# Varying a nanobody against ArsD

The target is ArsD, the arsenical resistance operon trans-acting repressor of Escherichia coli. The site is a largely nonpolar patch of helices and neighboring loops that also includes acidic side chains.

Target sequence: MKMLTVFDPAMCCSTGVCGSDVDQVLVNFSADVQWLKGRGVQIERYNLAHEPMSFVENEKAKAFLEASGAEGLPLLLLDGETVMAGRYPKRAELARWFGIPLEKVGLASTSCCGGKTSCC

Starting nanobody: EVQLVESGGGLVQAGGSLRLSCAASGFISNTILDGWYRQAPGKQRVVVASIYSDGHINYPDSVKGRFTISRDNAKNTVYLQMNSLKPEDTAVYYCAKLYILGGQLSAHWGQGTQVTVSS

This is the structural model for those sequences.
Amino acid sequence: MKMLTVFDPAMCCSTGVCGSDVDQVLVNFSADVQWLKGRGVQIERYNLAHEPMSFVENEKAKAFLEASGAEGLPLLLLDGETVMAGRYPKRAELARWFGIPLEKVGLASTSCCGGKTSCC
Amino acid sequence: EVQLVESGGGLVQAGGSLRLSCAASGFISNTILDGWYRQAPGKQRVVVASIYSDGHINYPDSVKGRFTISRDNAKNTVYLQMNSLKPEDTAVYYCAKLYILGGQLSAHWGQGTQVTVSS
């Protein structure tokens, strides 16, 4: 089974919920990480504020910060090779990386507009 | 080559205050992050404050509103003001700095300073 390593930017927590502020992308990614872990996938996450030494100890993360700065985060490695930087993957992308079949959601499920509850 | 030295720890009654200092020696050119961390006996080291190069600051909920990180670039010193201290705050406190020097990313811990909060 492939291993995913995630280098997160500095934040107060990895879940995306810090007091009243919610980063929905991080909430979704954290849920996707739990989904993958439930399927036996090995995932390591390092937060720049929590584990700064890990960024120095990983050759790809070190080179990435030297070239791109912290503003280029997150950085994701699949079996030690860069697969994404600057954004978090969607569940479908993660499923593809790990060879996990996803049941198709109908094409109509792709529309969510105007905040209406039935749109998504 | 860069050394970090913490000071200001000690024994204090619950409800009291302490101010920790982290003085950096040596040449520092491009600091990415300064942070304060603590480790209670038998526990992992955890972050209690961080400040980015752009001035952005993060605190965990357990200390938010009680602890304040600041820095004085002229003195190469980072501070942690700790107010309304609780016995749960008892730990060894470390500072850390992540920086680039000569194109190379480096990070260091300080030696640690003991903070003990009596009930």

Numbering is sequential along each chain, with no antibody scheme. At the start, the nanobody's CDR3 lies against the target's helices between P52 and E66, CDR1 and the framework cover target L48 to H50, and CDR2 meets target A10 to C12.

All structures and outcomes here are computed, with a predicted interface score standing in for experiment. Each variant changes the template, meaning the best nanobody so far, and is judged against it.

## 1. I100N

What happens when I100 in CDR3, which grazes target L65 and E66, becomes asparagine?

The modelled interface deteriorates, and the template stays. N100 retains only a faint contact with target E66, and binder Y52 loses its hydrogen bond to the target. A nonpolar side chain may suit this spot better.

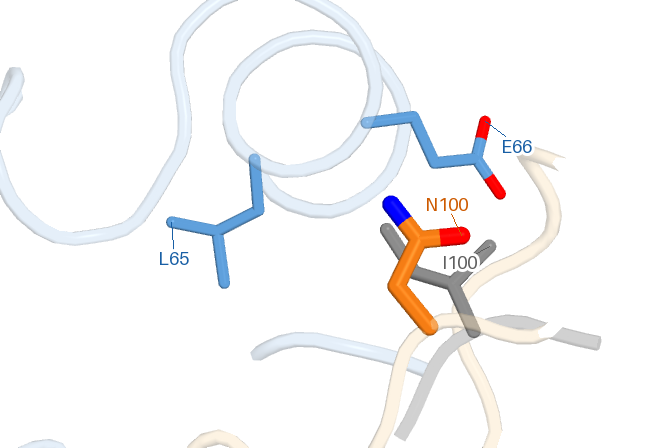
I100N beside target L65 and E66, with the old side chain gray, the new one orange and target residues blue. These views use one predicted model apiece and draw its polar contacts as dashes; the text goes by what most predictions agree on, which may be fewer bonds.

## 2. S106Y and H108L

In CDR3, S106 skims target V56 and H108 skims target M53. How do tyrosine and leucine, respectively, compare?

The pair is inferior by the score and is dropped. Y106 gains no packing from its size, and L108 has no stable contact. New contacts appear elsewhere, so the decline is unexplained and cannot be assigned to either change.

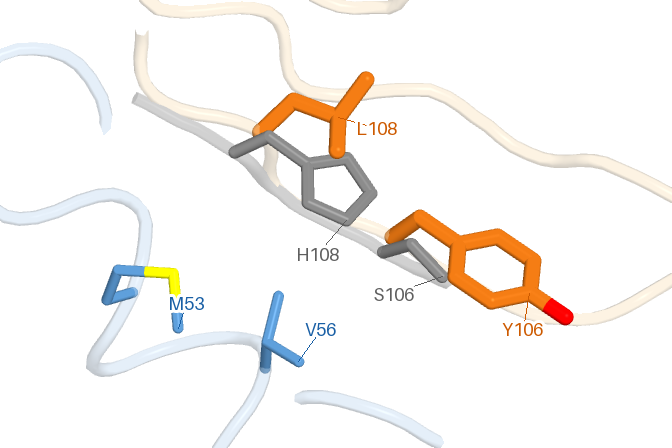
S106Y and H108L with target M53 and V56.

## 3. G103Y

G103 in CDR3 just reaches target E66. What does a tyrosine do here?

The score is about level, so glycine stays. Y103 also only brushes E66, suggesting that the ring finds little surface to cover.

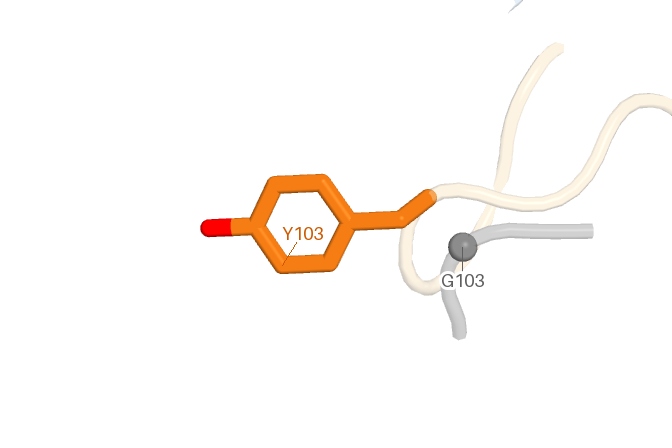
G103Y, with no target residue near enough to draw.

## 4. Y52L

Y52 in CDR2 rests against target A10 and L48 and hydrogen-bonds to the A10 backbone. How does leucine fare?

It is predicted to strengthen binding, and this variant becomes the template. L52 keeps only the packing against target A10. The contacts do not explain the gain, though a smaller nonpolar side chain may fit more easily against this loop.

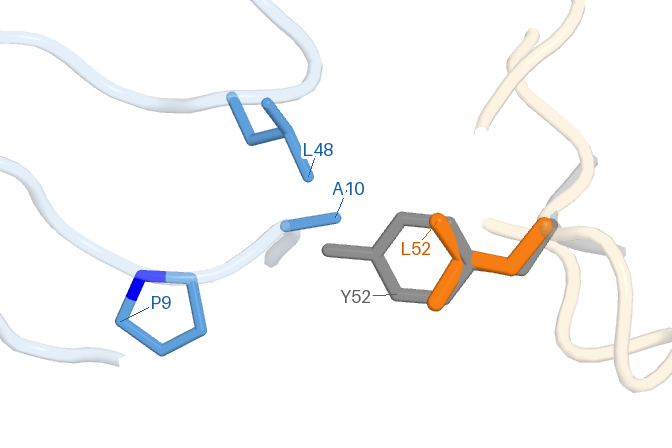
Y52L with target P9, A10 and L48.

## 5. L105K

L105 in CDR3 nestles among target V56, K62, L65 and E66, its backbone hydrogen-bonded to E66. What follows from lysine?

The modelled interface deteriorates sharply, and leucine stays. K105 merely skims target V56, E57 and K62, the hydrogen bond is gone, and binder L98 loses target L48. Leucine probably fills a nonpolar hollow where burying a charge, especially beside target K62, is costly.

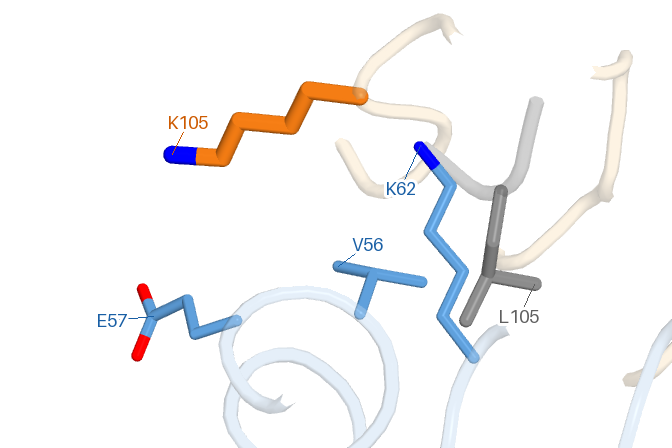
L105K with target V56, E57 and K62, the old binder overlaid on the new pose.

## 6. A107L

A107 in CDR3 sits against target M53. What if it becomes leucine?

The variant is superior by the score and takes over as template. L107 covers both target P52 and M53. Binder V47 gains contact with target A49, while binder W109 loses M53. The longer side chain likely buries more of this nonpolar helix surface.

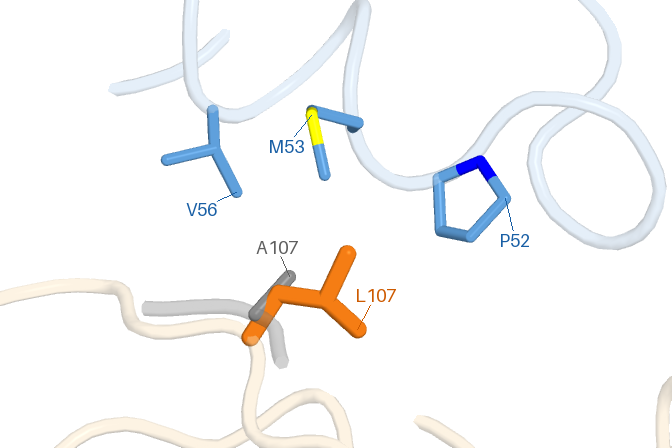
A107L with target P52, M53 and V56.

## 7. D54N

D54 in CDR2 has no lasting target contact. Does swapping it for neutral asparagine matter?

The score hardly moves, and the template stands. N54 grazes target E71, and binder N58, D61 and K64 gain hydrogen bonds to the target backbone, without evident net benefit.

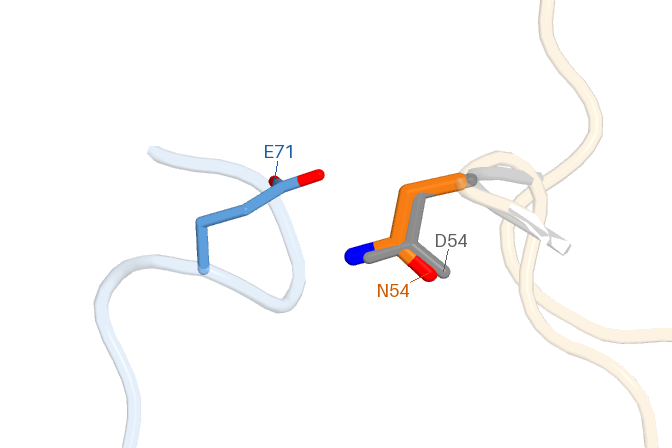
D54N with target E71.

## 8. H56E

How does glutamate compare with H56 in CDR2, which lightly touches target A10?

The two score much alike, so histidine remains. E56 makes the same slight contact, suggesting a peripheral position where charge matters little.

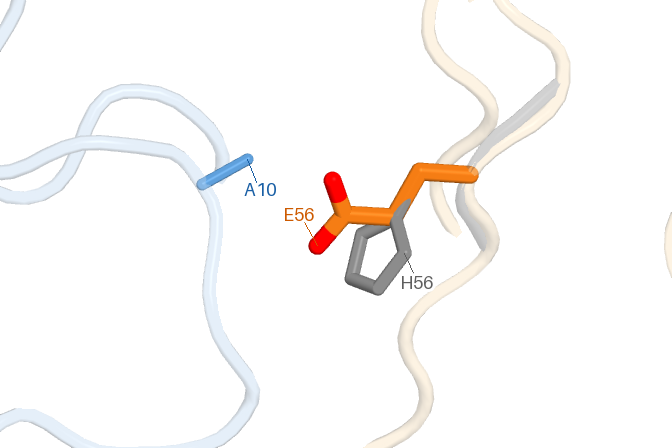
H56E with target A10.

## 9. N30R and Q104T

N30 in CDR1 makes no stable contact, and Q104 in CDR3 brushes target K62 and E66. What comes of arginine at the first and threonine at the second?

The modelled interface improves slightly, and both changes enter the template. R30 forms a salt bridge with target E71, while T104 keeps the same light contacts. The charge pairing is plausible as a cause, but this variant cannot separate the changes.

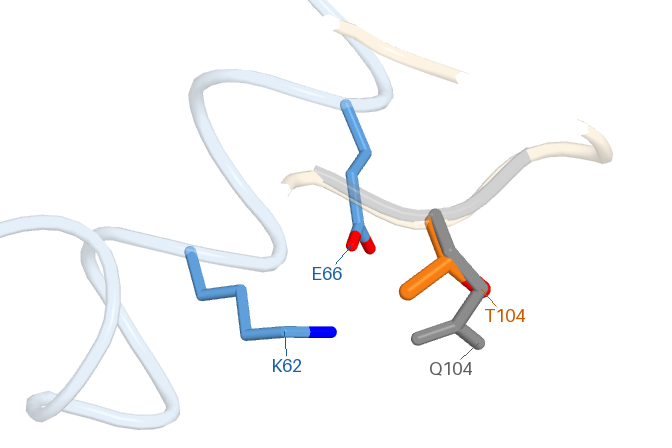
Q104T with target K62 and E66.

## 10. R30N

Binder R30 now pairs with target E71. What if it returns to asparagine while T104 stays?

Predicted binding is about the same, and the template keeps R30. N30 has no steady contact, so the salt bridge appears to be worth little. The earlier gain is too small to credit confidently to T104.

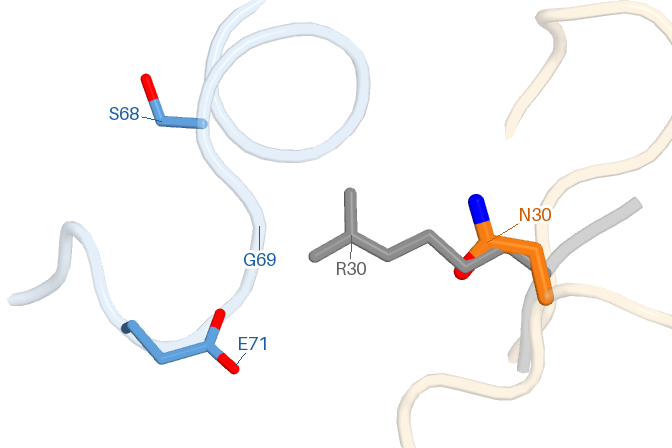
R30N with target S68, G69 and E71.

## 11. N58V

N58 in CDR2 hydrogen-bonds to the backbone of target A10 and lies against M11. How does valine do?

It roughly ties with the template and is not adopted. V58 packs against target A10, M11 and C12, perhaps offsetting the lost hydrogen bond. Binder R30 also trades its salt bridge for a hydrogen bond to the target's E66 backbone.

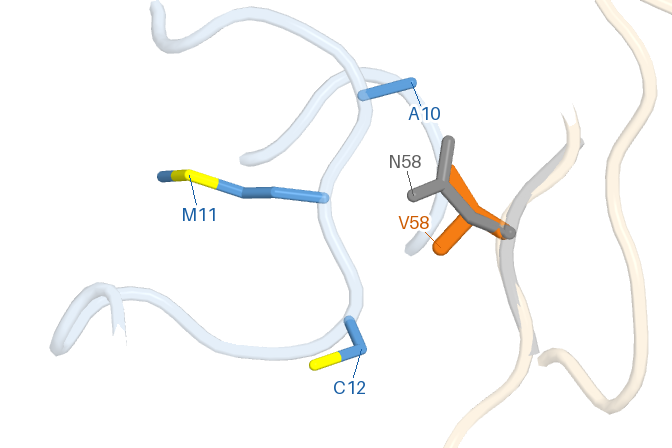
N58V with target A10, M11 and C12.

## 12. N58I

What about isoleucine in place of the same N58, against target A10 and M11?

Again the score holds steady, and asparagine stays. I58 contacts the same target residues as valine. This loop seems to accept either a hydrogen bond or broader nonpolar contact.

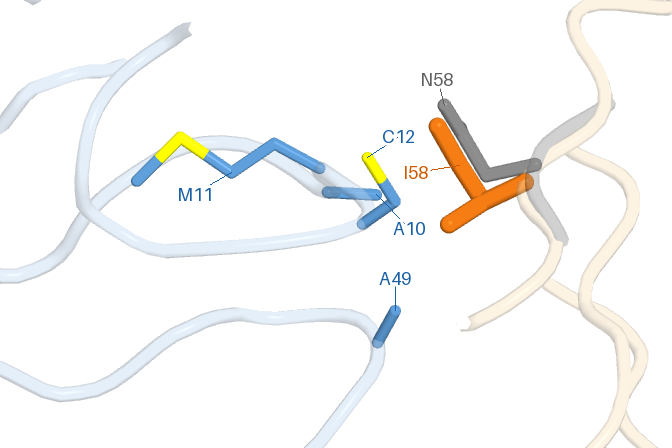
N58I with target A10, M11, C12 and A49.

## 13. I32Y

I32 in CDR1 sits just within reach of target L48, G69 and A70. What is the effect of tyrosine?

It is predicted to weaken binding greatly and is discarded. Y32 packs against target L65 and hydrogen-bonds to its backbone, but binder L33 loses target L48 and binder V47 loses target A49. The bulky ring may gain its contacts by unseating its neighbors.

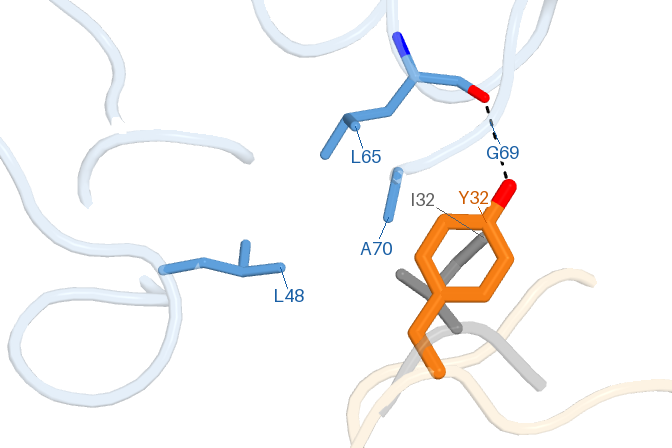
I32Y with target L48, L65, G69 and A70.

## 14. R30S

What happens if serine replaces binder R30, the partner of target E71?

The modelled interface scores about the same, leaving the template in place. S30 makes no lasting contact, further evidence that the salt bridge is dispensable.

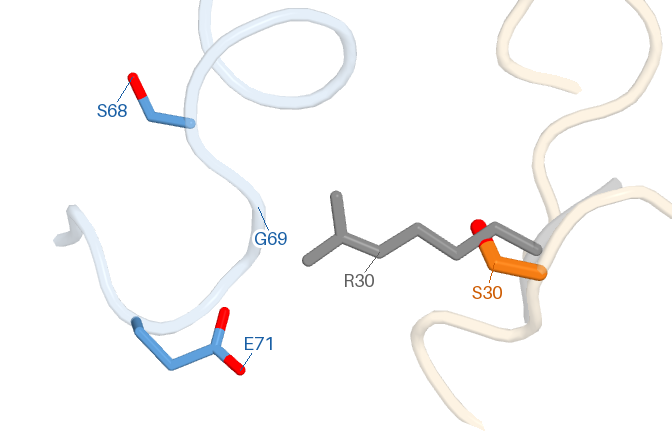
R30S with target S68, G69 and E71.

## 15. I32S

How does serine fare in place of binder I32, with its light contacts to target L48, G69 and A70?

This variant is inferior by the score, so isoleucine stays. S32 has no stable contact, binder R30 loses its salt bridge, and binder N58 loses target M11. Since tyrosine also does poorly, a medium-sized nonpolar residue may be what holds this region in position.

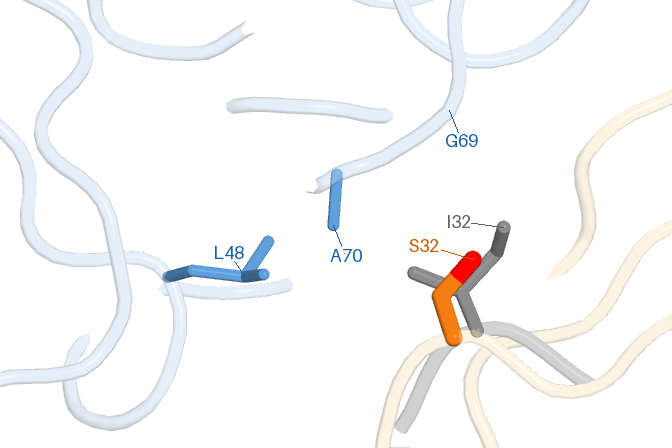
I32S with target L48, G69 and A70.

## 16. L33I and S50I

L33 in CDR1 covers target L48 and A49, and S50 in CDR2 grazes A49. What if both become isoleucine?

The modelled interface deteriorates, and neither change is kept. I50 packs against target A49, but I33 holds only L48. Binder Y37 and V47 lose target P52 and A49, respectively. The branched side chains may crowd this area, though neither is tested alone.

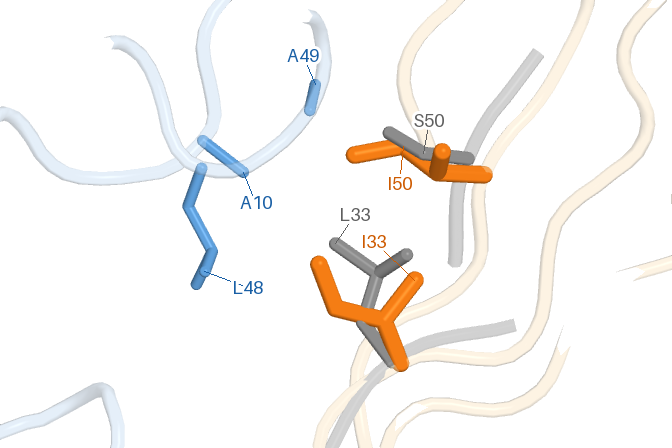
L33I and S50I with target A10, L48 and A49.

## What does ArsD want from a binder?

The best design is variant 9, which carries N30R, Y52L, Q104T and A107L. It is far superior to the start by the score, and its interface is predicted with confidence.

Final nanobody: EVQLVESGGGLVQAGGSLRLSCAASGFISRTILDGWYRQAPGKQRVVVASILSDGHINYPDSVKGRFTISRDNAKNTVYLQMNSLKPEDTAVYYCAKLYILGGTLSLHWGQGTQVTVSS

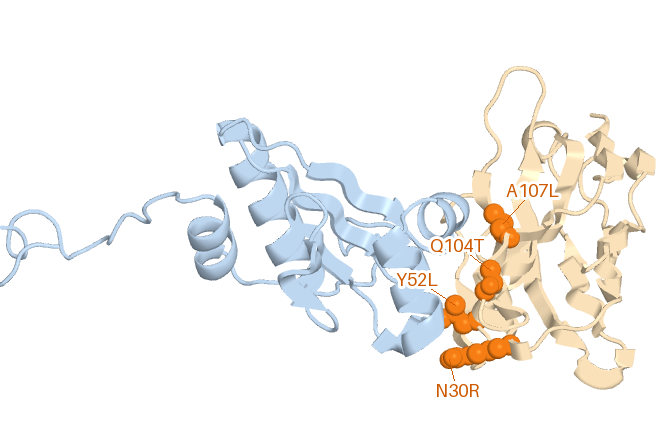
The final complex, with the target pale blue, the binder pale orange and side chains that differ from the start as orange spheres.

The predictions favor medium-sized nonpolar side chains. On the target's helices, binder L105 fills the space among V56, K62, L65 and E66, and binder L107 covers P52 and M53. Nearby, isoleucine is preferred to asparagine at binder position 100.

Binder L33, Y37, V47 and L98 hold the target's L48 to H50 loop, with Y37 hydrogen-bonding to its backbone, although the last three are never varied. Leucine is favored over tyrosine at binder position 52, and isoleucine over both tyrosine and serine at 32. Binder positions 30, 54, 56, 58 and 103 tolerate the alternatives tried.

The predictions disfavor lysine at binder position 105 and tyrosine at 32 most strongly, and also the pairs S106Y with H108L and L33I with S50I. An extra hydrogen bond or salt bridge does not reliably help here, and well-fitted nonpolar packing appears to count for more.